# Swap by Swap: A Nanobody against a Megaviridae Cupin-Domain Protein

The target is the Cupin 2 conserved barrel domain-containing protein from a Megaviridae environmental sample, possibly one domain of it.

Target sequence: MVGVALVKRGFIAQLHRHSEAENYYFIFGMGRMQVGDKVSVVTSPQKIKIAGNVPHAMTPLSSYVVLAYTFRKGPFSSIVYDYLDSKI

Starting nanobody: QVQLVESGGRLVQTGGSLRLSCAASGDTSGTIAVGWFRQAPGKEREFVAAIILIGDITYYADSVAGRFTISRDNAKNTVALQMNSLKPEDTAIYYCAAVLGLEDDELRQYWGQGTQVTVSS

Modelled complex:
């Protein structure tokens, strides 16, 4: 399953984790990305692999960030998101 | 391997309409998304609109929502931006951009050269 999201500057993709491994694809824009304890600046186009249960978040640095995301496991119907507090 | 060429930019009066076109050449078979961006003098490039080709999902910046429409013509490998109710603040160079996903899960981003839109009061 492929999902797409647009995140405006001033908003965030909240810190969370889930058991499923995930790929983030930065389609347009630039953002500050947390994956586990690592924080980095990501500029499109770029793929970010996120292992299962690793906390991750994204804060836009450009006016908008367009992401695609995939979970390599099927089926998708029962993904459970565990939202965490974040300071990025 | 992919070239994008914008066309349709010109001088138009406030309240007028323009249709921009982004023509793609080369191997476009893996296109994921096409977007329009604009840059006015002294300002950073800003997002205008995007279309995600799977499902034809569209996004618009708040400043253009309801006035601009992004669409595609699959047969001609073109993406258009219909701009209605134009305002002087829409004056900018408009760029199209495309992102392609290759079979090896590689992403490629391509940009056009830009087309000037000028909206007079």
């Amino acid at each position: 399953m492929v999902g797409v999201a647009l995140v405006k500057r001033g908003f965030i993709a909240q810190l969370h984790r889930h058991s499923e491994a995930e790929n983030y694809y930065f389609i347009f824009g630039m953002g500050r990305m947390q994956v586990g304890d690592k924080v980095s600046v990501v500029t499109s186009p770029q793929k970010i692999k996120i292992a299962g249960n690793v906390p991750h978040a994204m804060t836009p640095l450009s006016s908008y960030v367009v992401l695609a995301y995939t979970f390599r496991k099927g089926p998708f119907s029962s993904i459970v998101y565990d939202y965490l507090d974040s300071k990025i | 391997q992919v070239q994008l060429v914008e066309s349709g930019g010109r001088l138009v009066q406030t309240g007028g309409s323009l249709r921009l076109s982004c023509a793609a050449s080369g191997d476009t078979s893996g296109t994921i998304a096409v977007g329009w961006f604009r840059q006015a003098p002294g300002k950073e490039r800003e997002f205008v609109a995007a279309i995600i080709l799977i499902g034809d999902i569209t996004y618009y910046a708040d400043s253009v929502a309801g006035r601009f429409t992004i669409s595609r013509d699959n047969a001609k490998n073109t993406v258009a931006l219909q701009m209605n109710s134009l305002k002087p603040e829409d004056t900018a160079i408009y760029y199209c951009a495309a992102v392609l996903g290759l079979e090896d899960d590689e992403l490629r981003q391509y940009w056009g050269q830009g087309t000037q839109v000028t909206v007079s009061s």

Nothing here was measured in a laboratory: the structures, and every effect on binding, are a model's predictions. Residues are numbered sequentially along each chain as shown.

## 1. Q109R

In the starting design, the first running best, Gln109 sits in CDR3. Its side chain hydrogen-bonds to the backbone of the target's Ile27 and to Ser44, and it rests against Phe28 and Pro45. Does the Q109R variant bind the target more tightly than the running best does?

Yes, more tightly, by prediction, so Arg109 is carried forward. Arg109 gives up Ile27 and Phe28 but hydrogen-bonds to both the backbone and the side chain of Ser44, and keeps Pro45. Elsewhere, the binder's Ala50 now meets Phe28, Tyr59 meets Val66, and the backbone of Asp62 hydrogen-bonds to Tyr64. Arginine's long, polar side chain probably suits the serine.

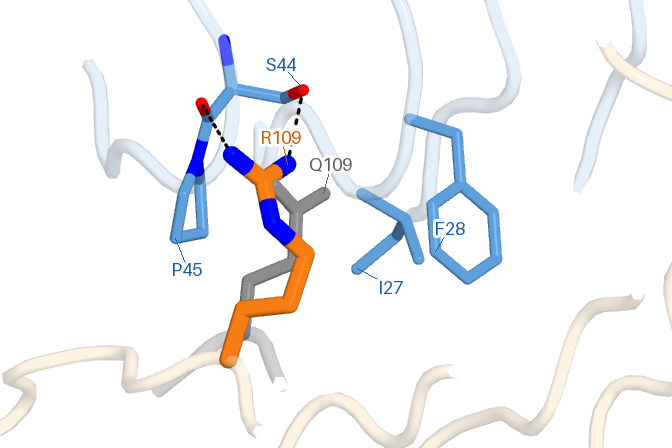
Q109R in close-up, with the old side chain gray, the new one orange, and the target's Ile27, Phe28, Ser44 and Pro45 blue. In every panel, a dashed line is a polar contact in that particular model; the discussion ignores those that don't recur across predictions.

## 2. R109N

Arg109 now holds Ser44 through two kinds of hydrogen bond and touches Pro45. Is R109N likely to strengthen binding?

No, it probably weakens it, the model suggests, and Arg109 stays. Asn109 still touches Pro45, but both kinds of hydrogen bond to Ser44 are gone. Asparagine is polar too, so the likely problem is that its side chain is too short.

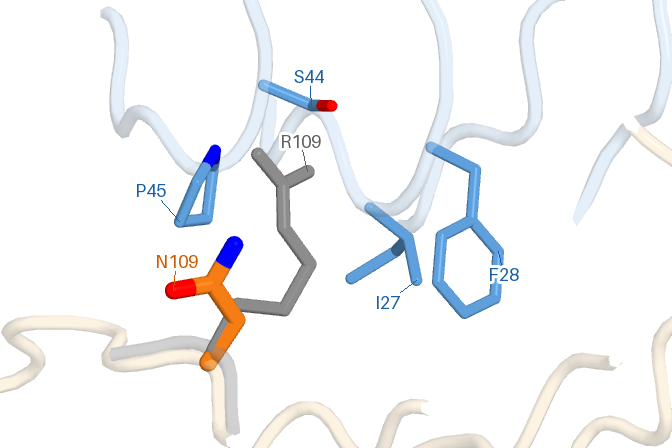
R109N in close-up, with the target's Ile27, Phe28, Ser44 and Pro45.

## 3. G101M

Gly101, also in CDR3, has no side chain to offer and makes no lasting contact with the target. I'd be very thankful if you could tell me whether the G101M variant loses or gains affinity relative to the running best.

It is predicted to gain affinity, and Met101 joins the running best. The new side chain lies against the target's Tyr25, while the binder's Ile32, in CDR1, picks up a contact with Ile27. A plausible reading is that a flexible, greasy side chain makes use of an aromatic surface that glycine left uncovered.

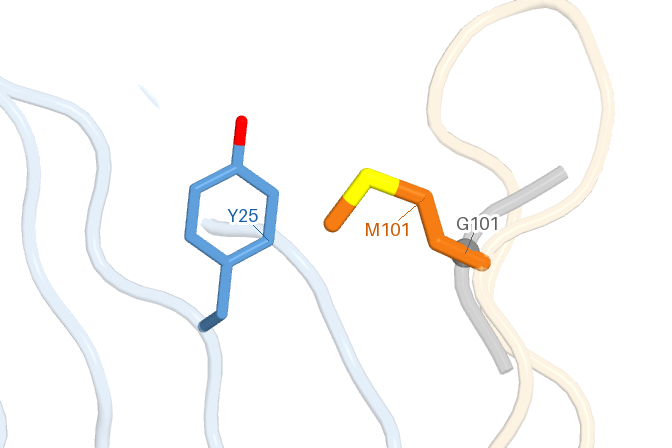
G101M in close-up, with the target's Tyr25.

## 4. G35K

Gly35 is in CDR1, where it only grazes the target's Phe28. What's the verdict on G35K?

Unfavourable, with much weaker binding predicted, so Gly35 is kept. The model can no longer place the binder on the target with any confidence, which leaves no new contacts to interpret. Perhaps a long, charged side chain simply doesn't fit where there was none before, close to an aromatic ring.

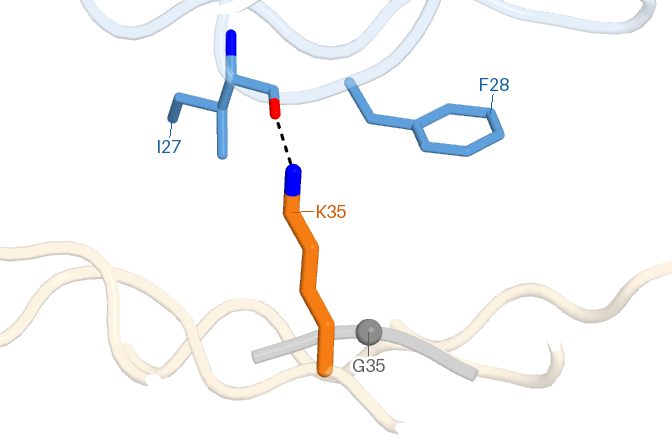
G35K in close-up, with the target's Ile27 and Phe28.

## 5. V99I

Val99, in CDR3, nestles against the target's Ile27 and Phe28. True or false: V99I makes the binder a weaker binder of the target?

True, it is expected to become weaker, and Val99 remains. Ile99 keeps both contacts and even adds Pro45, so the contact pattern does not explain the loss. The added bulk may be a slightly poor fit, but that is a guess.

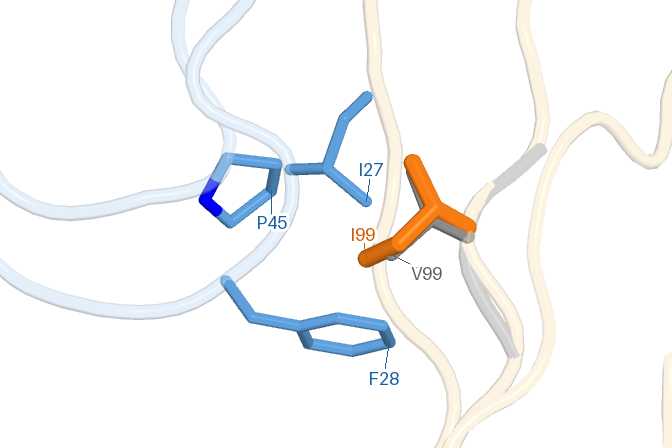
V99I in close-up, with the target's Ile27, Phe28 and Pro45.

## 6. I52V

Ile52, in CDR2, leans on the target's Val4. Assess whether the I52V variant is likely to gain or lose affinity for the target.

Likely neither; the model has affinity holding, and Ile52 stays in the running best. Val52 touches the same Val4. Both side chains are branched and greasy, differing by a single carbon, so it seems that either will serve here.

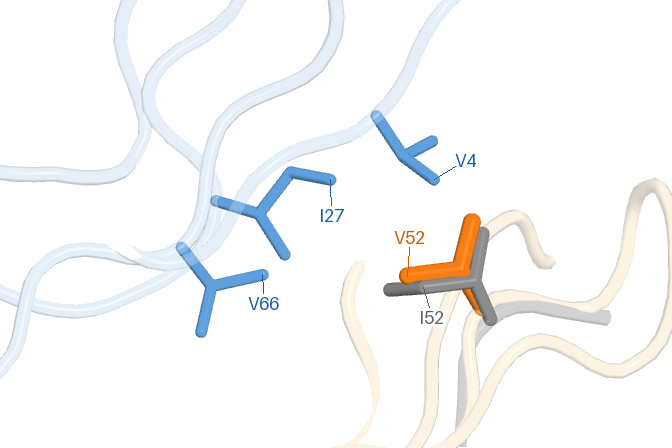
I52V in close-up, with the target's Val4, Ile27 and Val66.

## 7. L107R

Leu107 sits in CDR3 among the target's Tyr25, Pro45 and Gln46. Does the L107R variant bind the target more tightly than the running best does?

No, far less tightly, according to the model, and Leu107 is retained. The binder loses any confident placement, so Arg107 has no contacts to describe. The likely trouble is a bulky positive charge where a compact, greasy side chain had been sitting.

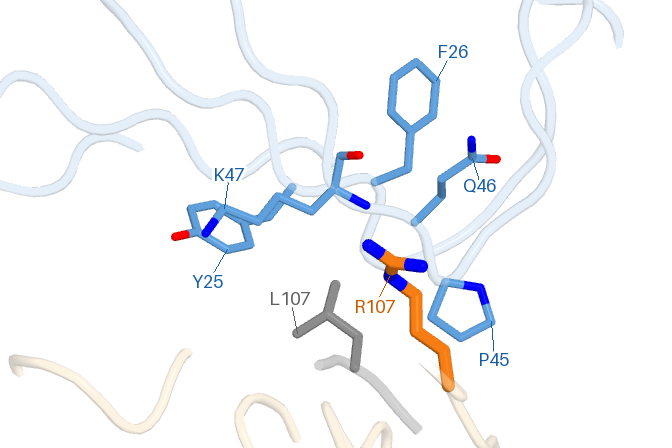
L107R in close-up, with the target's Tyr25, Phe26, Pro45, Gln46 and Lys47.

## 8. A50P

Ala50, in CDR2, makes a small contact with the target's Phe28. Is A50P likely to strengthen binding?

No, it probably weakens it a great deal, on the model's reckoning, so Ala50 stays. Pro50 still touches Phe28, yet its neighbours suffer: Tyr59 loses its hydrogen bond to the backbone of Ala5 and its contact with Val66, and Ala61 comes away from Tyr64. Proline stiffens a protein backbone, which may disturb the residues around it.

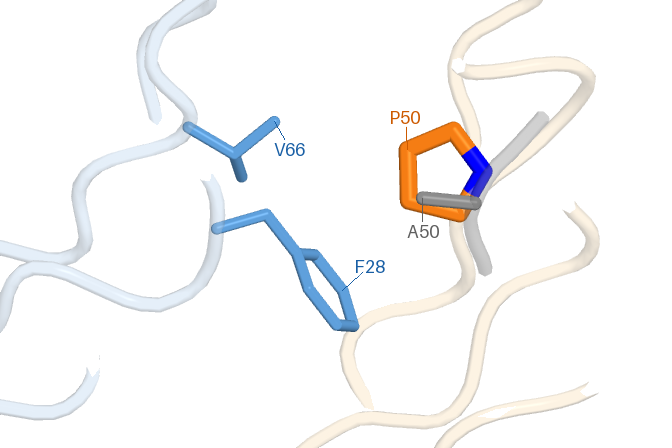
A50P in close-up, with the target's Phe28 and Val66.

## 9. L107W

Back to Leu107, still set against Tyr25, Pro45 and Gln46. This time the newcomer is large and aromatic rather than charged. I'd be very thankful if you could tell me whether the L107W variant loses or gains affinity relative to the running best.

It loses affinity, and heavily, in the prediction; Leu107 holds its place. Trp107 touches Tyr25, Ile27 and Pro45 but not Gln46. Arg109 gains Phe28 but drops its hydrogen bond to the backbone of Ser44, Tyr59 loses Val66, and the backbone of Asp62 no longer bonds to Tyr64. Tryptophan is probably too big for this spot.

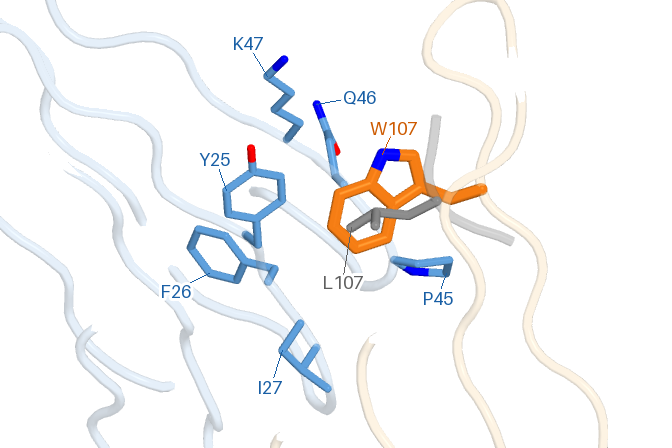
L107W in close-up, with the target's Tyr25, Phe26, Ile27, Pro45, Gln46 and Lys47.

## 10. Y59F

Tyr59, in CDR2, hydrogen-bonds through its side chain to the backbone of the target's Val4 and Ala5, and lies against Ala5, Leu6 and Val66. The swap removes only its hydroxyl group. What's the verdict on Y59F?

Favourable: binding is predicted to improve, and Phe59 enters the running best. The hydrogen bonds disappear, but the ring still covers Ala5, Leu6 and Val66 and now rests on Val4 as well. With greasy side chains all around, a purely apolar ring may simply be more at home.

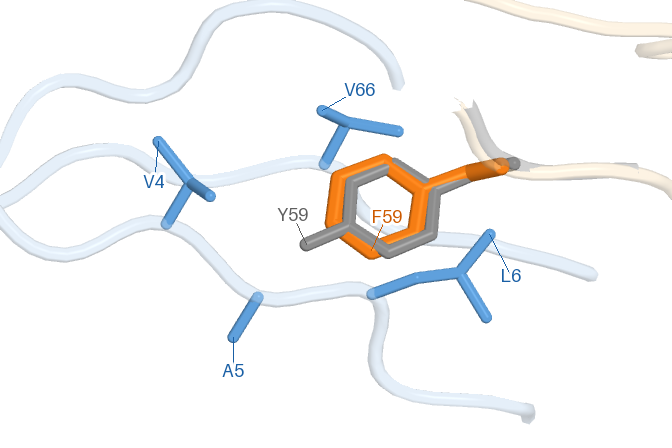
Y59F in close-up, with the target's Val4, Ala5, Leu6 and Val66.

## 11. A97I

Ala97, in CDR3, just brushes the target's Phe28. True or false: A97I makes the binder a weaker binder of the target?

True, it becomes weaker in the model's estimate, and Ala97 stays. Ile97 does settle more fully against Phe28, but Arg109 loses its hydrogen bond to the side chain of Ser44. Possibly the larger side chain nudges the loop and costs more than it brings.

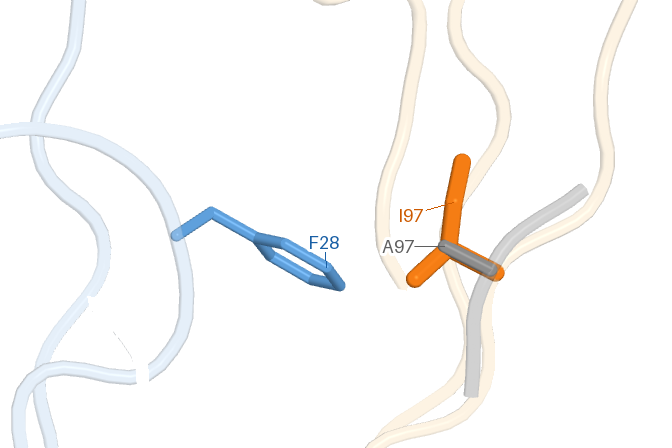
A97I in close-up, with the target's Phe28.

## 12. I52V

An earlier swap returns, now with Phe59 nearby in CDR2. Ile52 still rests on the target's Val4. Assess whether the I52V variant is likely to gain or lose affinity for the target.

Likely neither; affinity is again predicted to hold, and Ile52 is kept. Val52 makes the same contact with Val4, which fits the idea that the two similar side chains are interchangeable here.

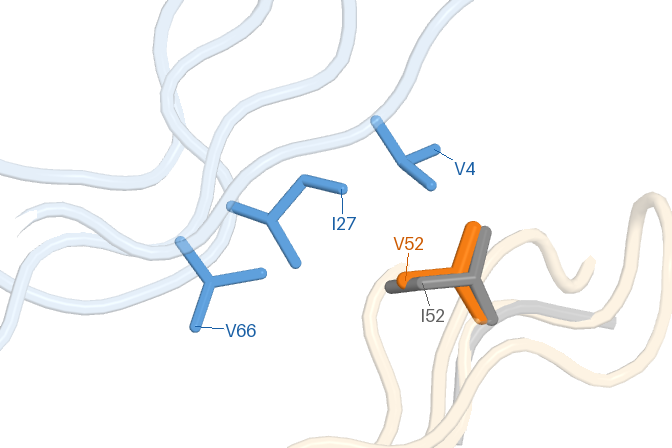
I52V in close-up on the later background, with the target's Val4, Ile27 and Val66.

## 13. L107K

Leu107 still touches Tyr25, Pro45 and Gln46, and the swap brings in a long, positively charged side chain. Does the L107K variant bind the target more tightly than the running best does?

No, far less tightly, the model predicts, so Leu107 remains. Lys107 keeps Tyr25 and Pro45 but loses Gln46. The binder's Ala33 also loses Ile27, and Asp105 no longer lies against Lys47. A charge seems a poor replacement for a greasy side chain here.

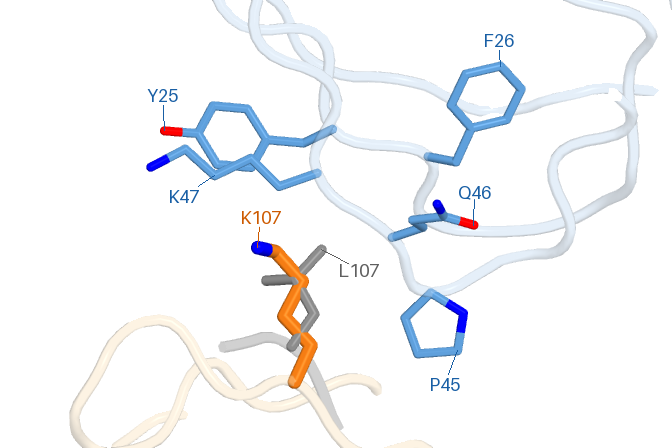
L107K in close-up, with the target's Tyr25, Phe26, Pro45, Gln46 and Lys47.

## 14. L53F

Leu53, in CDR2, makes no lasting contact with the target. Is L53F likely to strengthen binding?

No, it is probably neutral, as far as the model can tell, and Leu53 stays. Phe53 finds no lasting contact either. Elsewhere Asp105 gains a hydrogen bond to Tyr25 while Ala33 loses Ile27. The position appears to lie too far from the target to matter much.

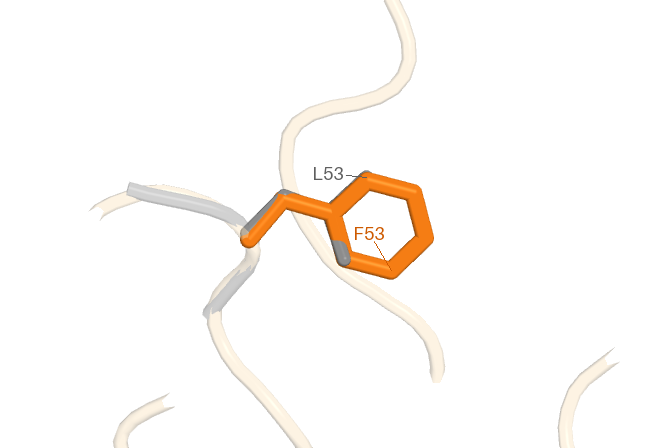
L53F in close-up, with no target residue near enough to be drawn.

## 15. D104G

Asp104, in CDR3, has no lasting contact with the target, and the swap strips away its charged side chain. I'd be very thankful if you could tell me whether the D104G variant loses or gains affinity relative to the running best.

Neither gain nor loss is predicted, so Asp104 stays. Gly104 touches nothing on the target, and no other contact changes. The charge was probably doing little for binding.

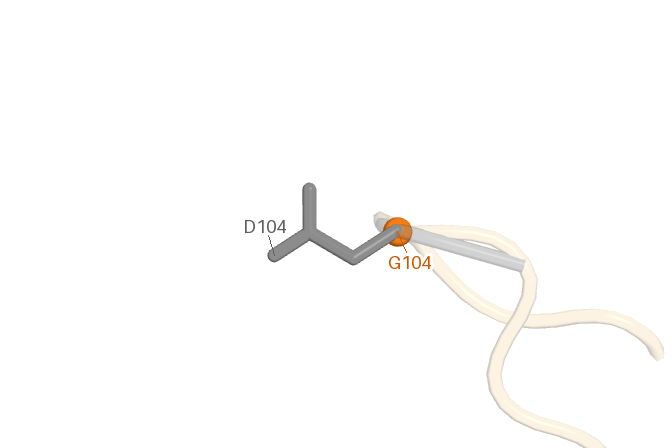
D104G in close-up, with no target residue near enough to be drawn.

## 16. V34Y

Val34, in CDR1, has only a glancing contact with the target's Phe28. What's the verdict on V34Y?

Neutral. Binding is predicted to be unchanged, and Val34 is kept. Tyr34 grazes Phe28 just as lightly, though Ala33 next door loses Ile27. The added ring apparently finds nothing new to hold.

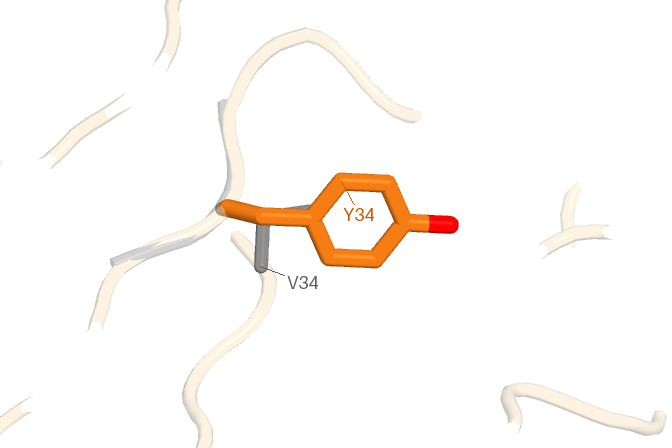
V34Y in close-up, with no target residue near enough to be drawn.

## 17. L107N

Leu107, with its contacts to Tyr25, Pro45 and Gln46, is swapped for something smaller and polar but uncharged. True or false: L107N makes the binder a weaker binder of the target?

True, it is predicted to become weaker, though not as drastically as with arginine, lysine or tryptophan, and Leu107 stays. Asn107 touches only Pro45. Asp62 gains a packing contact with Lys8, while Ala33 loses Ile27. A short polar side chain probably cannot replace leucine's greasy surface.

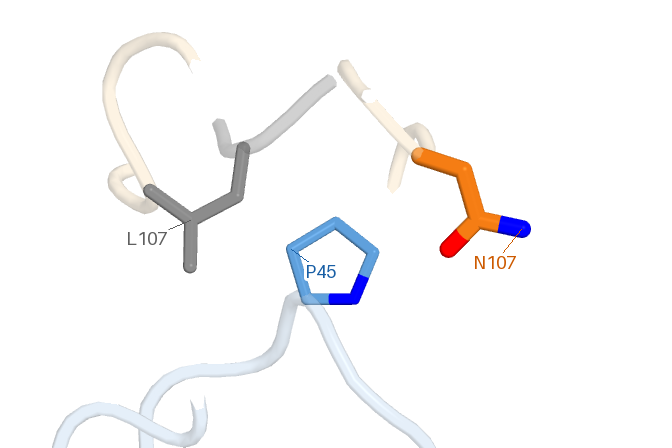
L107N in close-up, the old binder laid onto the new pose, with the target's Pro45.

The overall best is therefore the starting design with Q109R/G101M/Y59F, predicted to bind far better than the start, through an interface modelled with moderate confidence.

Final nanobody: QVQLVESGGRLVQTGGSLRLSCAASGDTSGTIAVGWFRQAPGKEREFVAAIILIGDITFYADSVAGRFTISRDNAKNTVALQMNSLKPEDTAIYYCAAVLMLEDDELRRYWGQGTQVTVSS

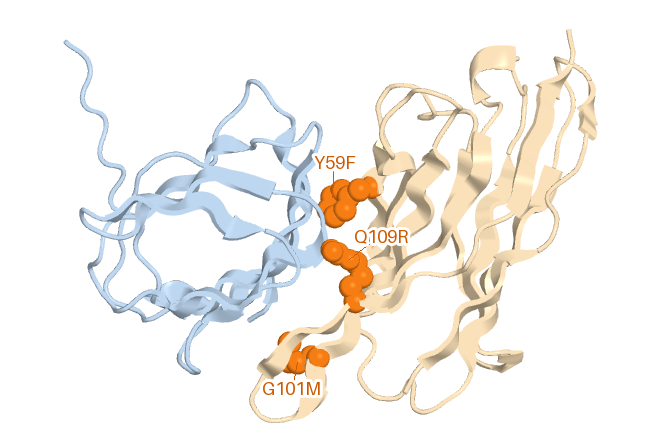
The whole final complex, target pale blue and binder pale orange, with the side chains that differ from the start as orange spheres.

## What does this target want from a binder?

Mostly, the predictions favor greasy side chains of the right size, with polar ones at the edges. Position 107 is the most demanding: leucine outdoes arginine, lysine, tryptophan and asparagine, so avoid charge, great bulk and short polar groups there. At 59, an aromatic ring without a hydroxyl is favored against Val4, Ala5, Leu6 and Val66. At 52, isoleucine and valine serve equally well on Val4.

Position 109 wants a long side chain that can hydrogen-bond to Ser44; arginine beats both glutamine and asparagine. At 101, methionine against Tyr25 improves on glycine, though Ile32's new contact may share the credit.

Near Phe28 and Ile27, keep things small: valine at 99, alanine at 97 and 50, glycine at 35. Isoleucine at 97 or 99, proline at 50 and lysine at 35 are all predicted to hurt. More contact is not always better, as 97 and 99 show.

Asp62 and Asp105 form modelled salt bridges with Lys8 and Lys47, and Phe47 covers Leu6, Tyr64 and Val66. They look worth keeping, but no swap tested them. Positions 34, 53 and 104 tolerated the single swap tried at each, so they promise little gain.